A tryptophan in a loop, with a leucine and a phenylalanine nearby, marks this site on CorA, a magnesium and cobalt transport protein from Bacteroidota. The binder is a nanobody of 122 residues, numbered sequentially along its chain. Every structure and binding outcome here comes from computation, and none has been measured.

The target sequence, possibly a single domain of the protein, is: MKRPEIHKNSKVKAMNKGKLDWIIDQYLLEKIDESTFCNEYHNLFVNEMDVSTFTDIEYVIFSNLSDISQRFTEYKEDFKLWKGFVTAEELKQKVVETKARLKEQK

The starting nanobody is: QVQLVESGGGVVQAGGSLRLSCAASGSTDSIAIMAWYRQAPGNVRRLVAAINLVEGEINYEDSVRGRFTISRDNAENTVSLQMNSLKPEDTAIYYCNVRFWGYRYNPKDSSWGQGTQVTVSS

Here is the predicted structure of the unmutated complex.
Amino acid sequence: MKRPEIHKNSKVKAMNKGKLDWIIDQYLLEKIDESTFCNEYHNLFVNEMDVSTFTDIEYVIFSNLSDISQRFTEYKEDFKLWKGFVTAEELKQKVVETKARLKEQK
Amino acid sequence: QVQLVESGGGVVQAGGSLRLSCAASGSTDSIAIMAWYRQAPGNVRRLVAAINLVEGEINYEDSVRGRFTISRDNAENTVSLQMNSLKPEDTAIYYCNVRFWGYRYNPKDSSWGQGTQVTVSS
């Protein structure tokens, strides 16, 4: 069965990469916290973005940040389980690097 | 939802051995780490051993290092804890739990099963 209500919003399902830039800015402007950023960024990149429109370098840049966002934790006990988790400070450093790399591609 | 089934507990004399097993089923596709915890009467639940399923890194509590070995079995999302040279202080309920990647994880939503009792007599 088709989903006719979905076709009314079909352009919204194919989010452009500007939305990823936008949510990066929301985090850097402190309008959302780390947990919100990581959840929303990952969902946008994995579930909503049409990555076929990315250059190879853009894909690497956004994908690396998605991997980092999945490793973020606010719980110190997680580091007893695995040293590869990412702190809020490390997350912010990586987001700043991502923004700089994206500016270099324009 | 993930279901965790612990087994292998029992009563053993000091110096003896037991092997615990944990099987995860259900929504297992984003499990990053499987871990064993234990809780002695009157104490908080504490980490014993953990294994990262992708990179293979293993971590042990200091008091069990060299005596306990965590390993993953060939069965999907199954881990074991080989416990050697058991001491009365190892007496506890042993629990298995998982840590998911990313946004699917909320430690306040972790539900603990009944666990498996290990009793080490002198």
């Amino acid at each position: 069965m088709k989903r006719p209500e979905i076709h009314k919003n079909s352009k919204v399902k194919a989010m452009n990469k500007g939305k990823l830039d936008w949510i990066i800015d929301q985090y850097l402007l402190e309008k959302i916290d780390e947990s919100t950023f990581c959840n929303e960024y990952h969902n946008l990149f994995v579930n909503e973005m049409d990555v076929s429109t990315f250059t190879d370098i853009e894909y690497v840049i956004f994908s690396n940040l998605s991997d980092i966002s999945q490793r973020f934790t606010e719980y110190k006990e997680d580091f007893k389980l695995w040293k590869g988790f990412v702190t809020a400070e490390e997350l912010k450093q990586k987001v700043v690097e991502t923004k700089a790399r994206l500016k270099e591609q324009k | 939802q993930v279901q965790l089934v612990e087994s292998g507990g029992g009563v053993v004399q000091a110096g003896g051995s037991l092997r615990l097993s944990c099987a995860a089923s259900g929504s297992t596709d984003s499990i990053a780490i499987m871990a064993w915890y234990r809780q002695a009467p009157g104490n908080v639940r504490r980490l014993v051993a953990a294994i990262n399923l992708v990179e293979g890194e293993i971590n042990y509590e200091d008091s069990v290092r060299g005596r306990f070995t965590i390993s993953r079995d060939n069965a999907e999302n199954t881990v074991s804890l080989q416990m050697n040279s058991l001491k009365p202080e190892d007496t506890a309920i042993y629990y298995c739990n998982v840590r998911f990647w990313g946004y699917r994880y909320n430690p306040k939503d972790s539900s603990w099963g009944q666990g498996t009792q290990v009793t080490v007599s002198s």

That tryptophan is the target's W82. At the start, the binder's I33 in CDR1 rests against it and the target's L81 and F85, while CDR2 gathers around W82 and L81. From CDR3, R99 forms a salt bridge with the target's D78, and other residues reach the target's N39, Q70 and Y75. Each round mutates the best design so far and is compared with it.

Round 1 tries N59S/R99Q/Y105L, and the result is a predicted loss. In the starting design, the binder's N59 hydrogen-bonds to the backbone of target L81, R99 pairs with target D78, and Y105 only grazes D78. The variant has no reliable modelled pose. Removing the charge at 99 is a plausible cause, but the three mutations cannot be separated.

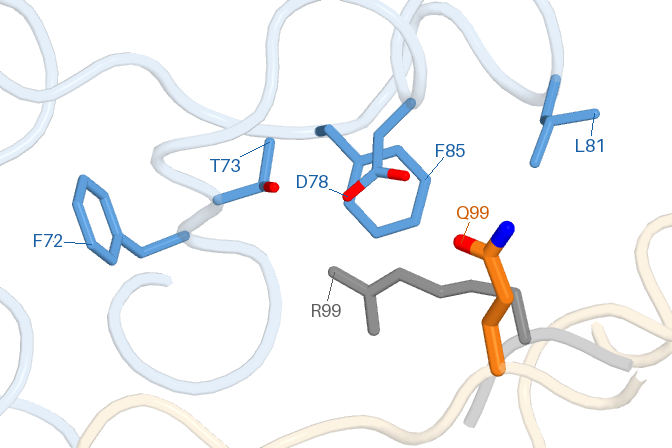
R99Q beside target D78, L81 and F85, with the old side chain gray, the new one orange and target residues blue. Dashes in these pictures mark polar contacts in a single prediction; the discussion ignores those that don't recur across predictions.

In round 2, D109R also gives a predicted loss. The binder's D109, in CDR3, has no lasting contact with the target, and the arginine variant cannot be placed with confidence. A positive charge might seem well suited to the neighborhood of target D78, and the contacts do not explain the result.

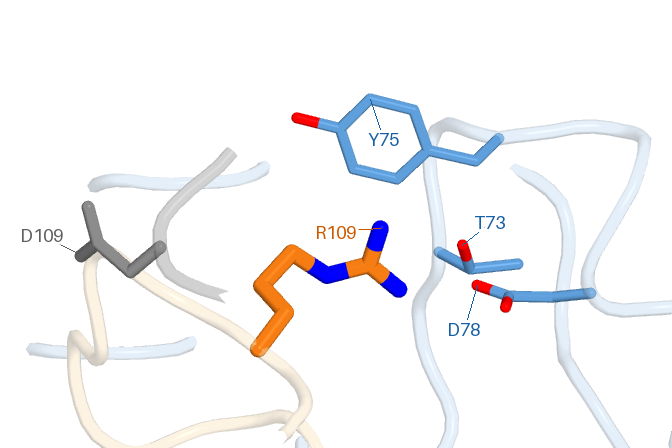
D109R laid onto the earlier design's pose, near target T73, Y75 and D78.

Round 3 combines I33V/G102R/D109R for a predicted gain, making this the best design so far. The binder's G102 offered only a backbone hydrogen bond to target Q70. R102 forms a salt bridge with target E74, hydrogen-bonds to S35 and N39, and lies against Q70 and F72. The smaller V33 keeps target W82 and F85 but lets go of L81. R109 meets target Y75 as the binder's P107 leaves it, and the binder's R104 pairs with target E40. The new reach at 102 is a likely contributor, though it is not isolated here. Notice that a mutation unfavorable alone can be part of a favorable combination.

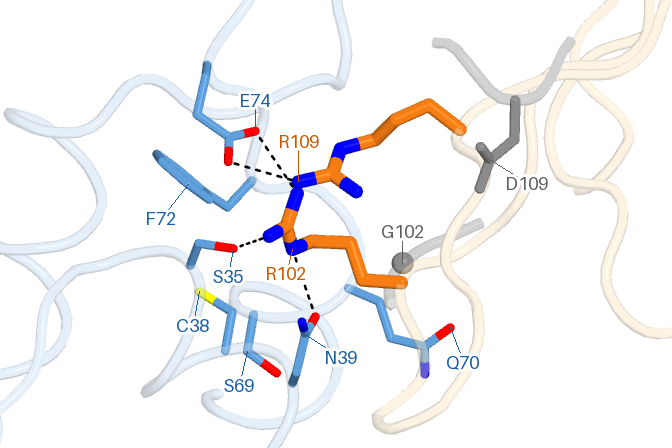
G102R and D109R, with target S35, N39, Q70, F72 and E74.

A32L, in round 4, brings a predicted gain and is kept. This CDR1 alanine had no stable contact, whereas leucine reaches the rings of target W82 and F85. Covering aromatic surface with a larger nonpolar side chain probably outweighs the contacts that lapse elsewhere, including that of binder V33 with F85.

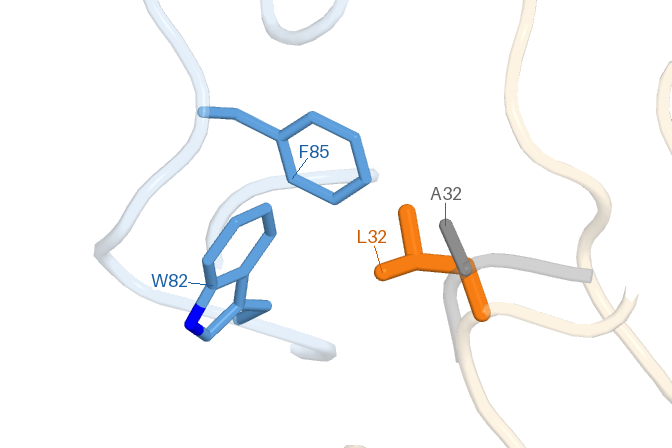
A32L beside target W82 and F85.

Round 5 tests W101R, which comes out as a predicted loss. The binder's W101, in CDR3, lies against target Q70 and W82, and arginine retains only Q70. A broad, rigid ring seems to fit this space better than a flexible charged chain.

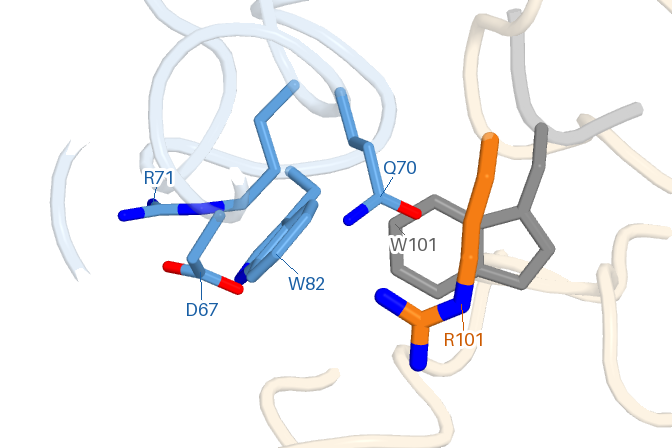
W101R among target D67, Q70, R71 and W82.

With W101R/Y103F/N106D, round 6 produces a large predicted loss. It repeats the removal of the tryptophan, takes the hydroxyl off the binder's Y103, which sits against target N39, H42, S69 and Q70, and adds a negative charge at 106, which had no regular contact. No dependable pose emerges, so the share of each mutation is unclear.

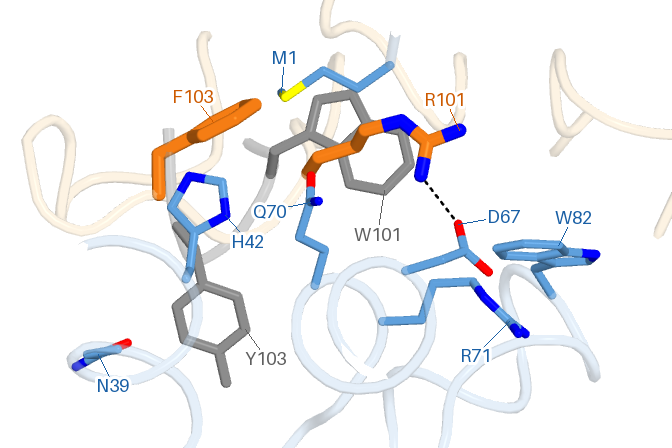
Y103F and W101R, with target N39, H42, Q70, R71 and W82.

Round 7 takes Y103F alone, and the prediction is essentially unchanged, so the best design so far stands. Phenylalanine merely brushes target N39 and H42, giving up the closer fit of tyrosine. Those tyrosine contacts apparently contribute little, and Y103F by itself does not account for round 6.

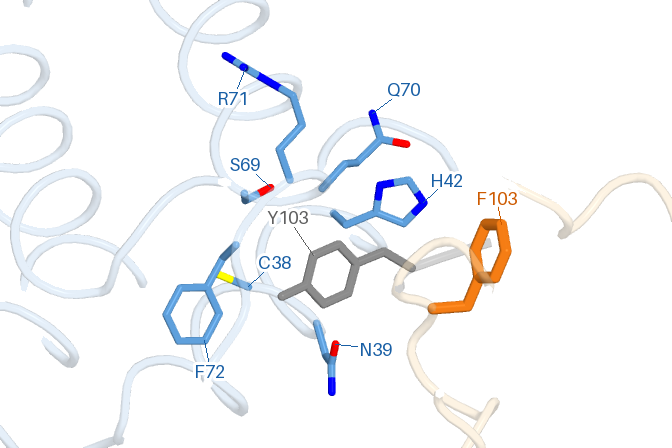
Y103F near target N39, H42, S69 and Q70.

For R102Y in round 8, the outcome is a predicted loss. Tyrosine still lies against target S35 and F72, but the hydrogen bond to S35 disappears and the salt bridge with target E74 becomes a neutral hydrogen bond. The binder's W101 also slips off target W82. Filling this space is apparently not enough, and arginine's charge and hydrogen-bond donors seem to matter.

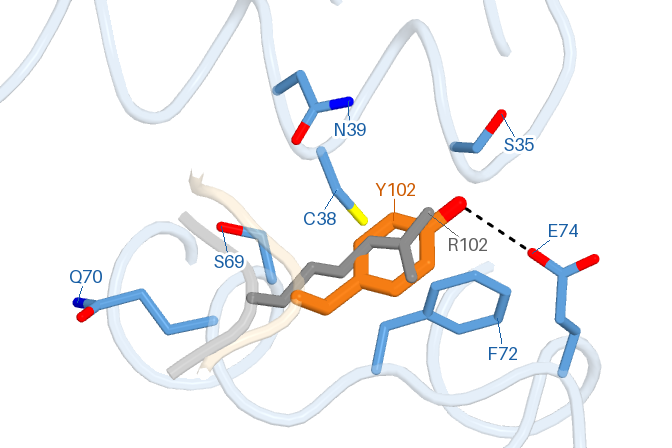
R102Y with target S35, N39, F72 and E74.

Round 9 introduces Y103R/R104G, a predicted gain that becomes the best design so far. The binder's R103 stays against target H42 and Q70 and adds a hydrogen bond to Q70. R104 had by now no persistent contact, and glycine just skims target N39 and H42. Elsewhere, binder R99 hydrogen-bonds to target T73, the backbone of R102 bonds to that of target Q70, and W101 trades target W82 for R71. Glycine may let CDR3 settle differently while arginine supplies a new donor, but neither is tested alone. The shift of W101 suggests that its value is not tied to W82.

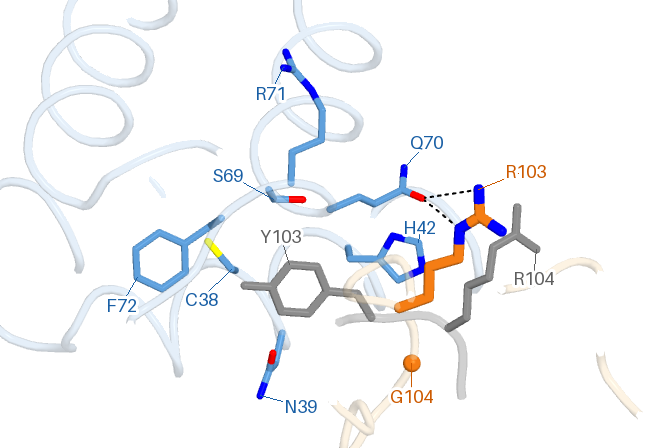
Y103R and R104G near target N39, H42, Q70 and R71.

R99K/G104S/R109G follows in round 10, with a large predicted loss. Going in, the binder's R99 pairs with target D78, while R109 rests on target Y75 and forms salt bridges with E77 and D78. The variant yields no trustworthy pose. Altering both arginines at this acidic patch is a likely cause, although serine at 104 could also restrict the loop.

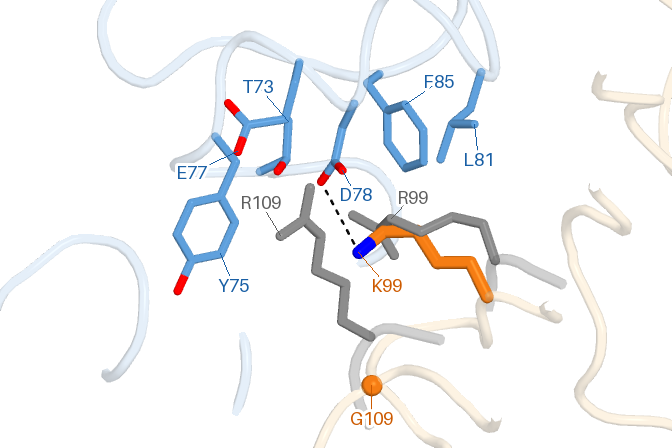
R99K and R109G, with target T73, Y75, E77, D78, L81 and F85.

Round 11 makes the single mutation A35E, and the predicted loss is large. The binder's A35, at the end of CDR1, is only in glancing contact with target L81, and the glutamate variant finds no convincing pose. A bigger, charged side chain probably crowds the leucine and is costly to shield from water.

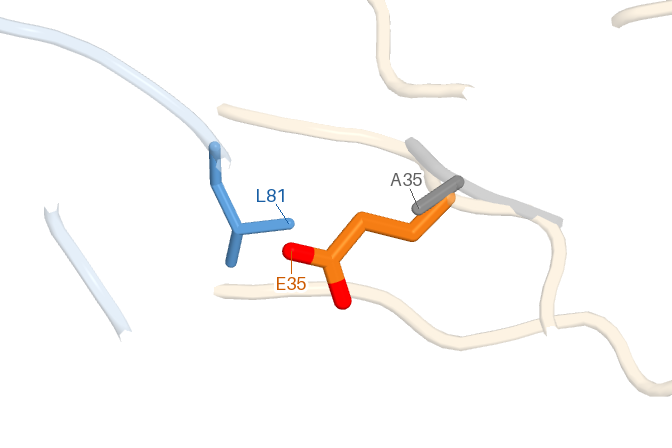
A35E laid onto the earlier design's pose, next to target L81.

In round 12, R99F/R102K/R109Y leads to a large predicted loss. These binder arginines hold the salt bridges to target E74, E77 and D78. Aromatic rings cannot replace the charges at 99 and 109, and lysine at 102 has fewer hydrogen-bond donors. That is a reasonable reading, but without a reliable pose no single mutation can be blamed.

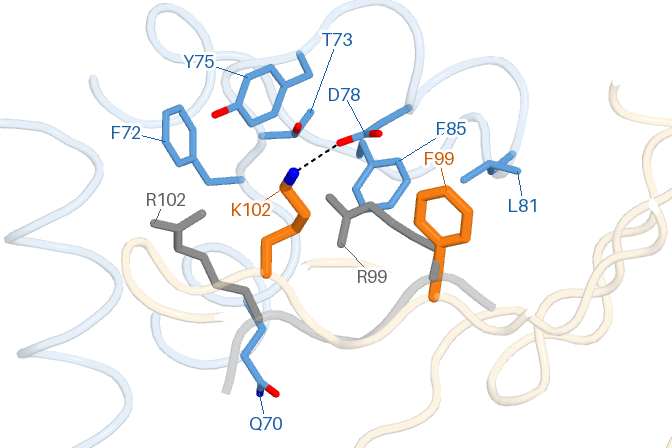
R102K and R99F, with target Q70, F72, T73, D78, L81 and F85.

Round 13 isolates R99K, which gives a large predicted loss on its own. Lysine preserves the salt bridge with target D78 and the contact with L81, but loses the hydrogen bond to T73 and the contact with F85. The binder's R109 also comes away from target Y75 and E77. Charge alone is therefore unlikely to be the requirement. Arginine's longer reach and flat guanidinium group may let it span acidic and nonpolar surface together.

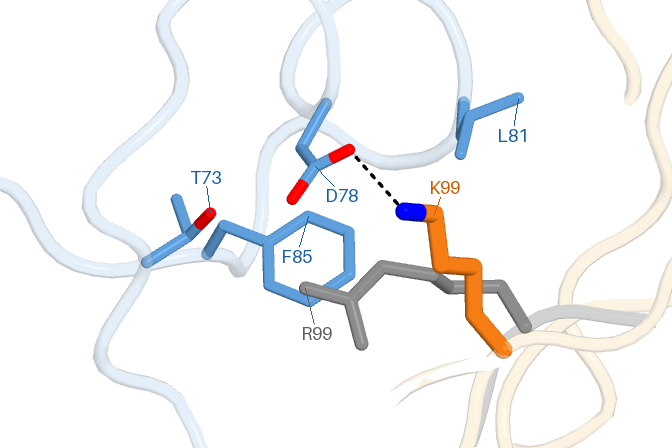
R99K among target T73, D78, L81 and F85.

A trio of mutations, E55D/W101R/R103F, gives round 14 a large predicted loss. In CDR2, the binder's D55 keeps the hydrogen bond and close contact that glutamate had with target W82. In CDR3, R101 loses target R71, F103 loses target Q70 along with its hydrogen bond, and R109 parts from target E77. The contacts point toward CDR3, consistent with round 5, though they cannot rule out E55D.

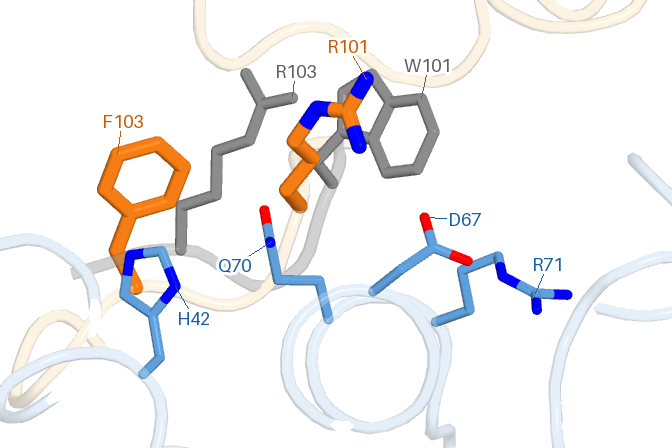
R103F and W101R, with target H42, D67, Q70 and R71.

Round 15 tries P107Q and returns a predicted gain, so it is carried forward. The binder's proline lay against target N39, yet glutamine makes no sustained contact. The gains are elsewhere: binder Y105 moves onto N39 and hydrogen-bonds to target E40, and R102 recovers its bond to target S35, although R99 loses its bond to target T73. The benefit is probably indirect, with removal of the rigid proline letting CDR3 rearrange.

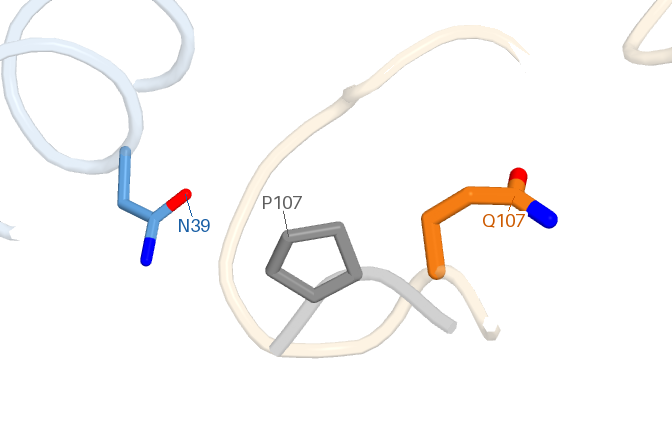
P107Q near target N39.

For round 16, N59Q/R99L results in a large predicted loss. The binder's Q59 touches target L81 but lacks asparagine's hydrogen bond to its backbone. L99 keeps target F85 while losing L81 and the salt bridge with D78, and binder V33, W101 and R102 shed contacts too. Both mutations remove a polar anchor, and round 13 makes position 99 a strong suspect.

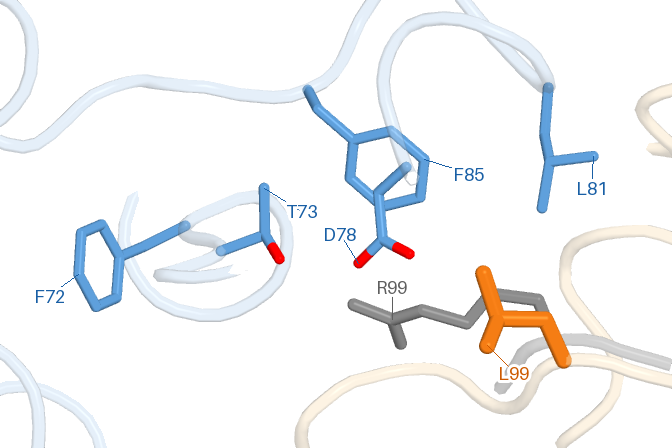
R99L with target T73, D78, L81 and F85.

Round 17 tests R102T, and a predicted loss follows. Threonine keeps the backbone bond to target Q70 and adds a hydrogen bond to the backbone of F72, but it no longer reaches target S35, N39 or E74. As with tyrosine, a neutral polar group seems an incomplete substitute for arginine.

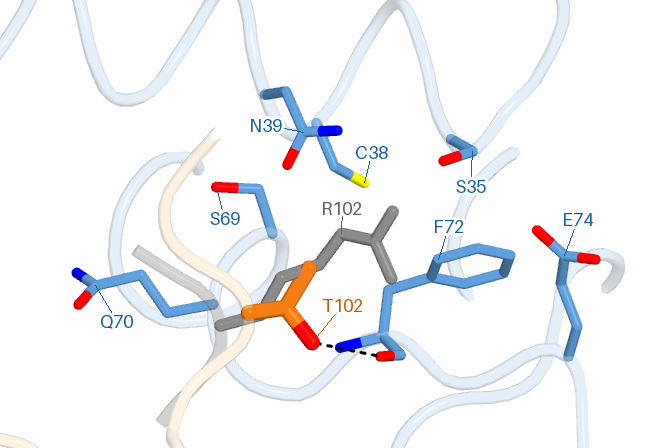
R102T with target S35, N39, Q70, F72 and E74.

The best design overall is the one from round 15, carrying A32L/I33V/G102R/Y103R/R104G/P107Q/D109R. It is predicted to bind far better than the starting nanobody, and its interface is modelled with confidence.

Its sequence is: QVQLVESGGGVVQAGGSLRLSCAASGSTDSILVMAWYRQAPGNVRRLVAAINLVEGEINYEDSVRGRFTISRDNAENTVSLQMNSLKPEDTAIYYCNVRFWRRGYNQKRSSWGQGTQVTVSS

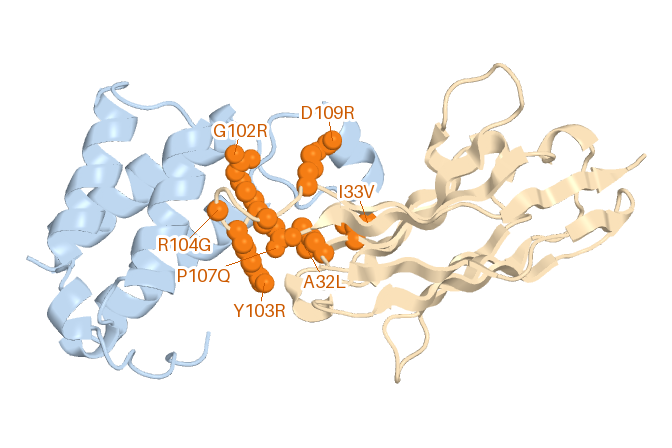
The whole final complex, with the target pale blue, the binder pale orange and side chains that differ from the start as orange spheres.

Against this target, the predictions favor nonpolar cover for L81, W82 and F85, supplied by the binder's L32, V33, L47 and A50, with leucine preferred over alanine at 32. Around that patch, the binder's N59, E55 and E57 hydrogen-bond to target L81, W82 and K83, respectively, though their individual worth is untested.

The target's acidic residues favor arginine. The clearest cases are binder R99, joining D78 to L81 and F85, and binder R102, reaching E74, S35 and N39. Binder R109 at target E77 and D78, and R103 at target H42 and Q70, are supported only in combinations. Tryptophan suits binder position 101, against target Q70 and R71. Glutamine is favored over proline at 107, apparently freeing binder Y105 to meet target N39 and E40, and glycine at 104 may add useful flexibility.

The predictions argue against replacing the binder's R99, even with lysine, against tyrosine or threonine at 102, against arginine at 101, and against glutamate at binder position 35, beside the target's L81.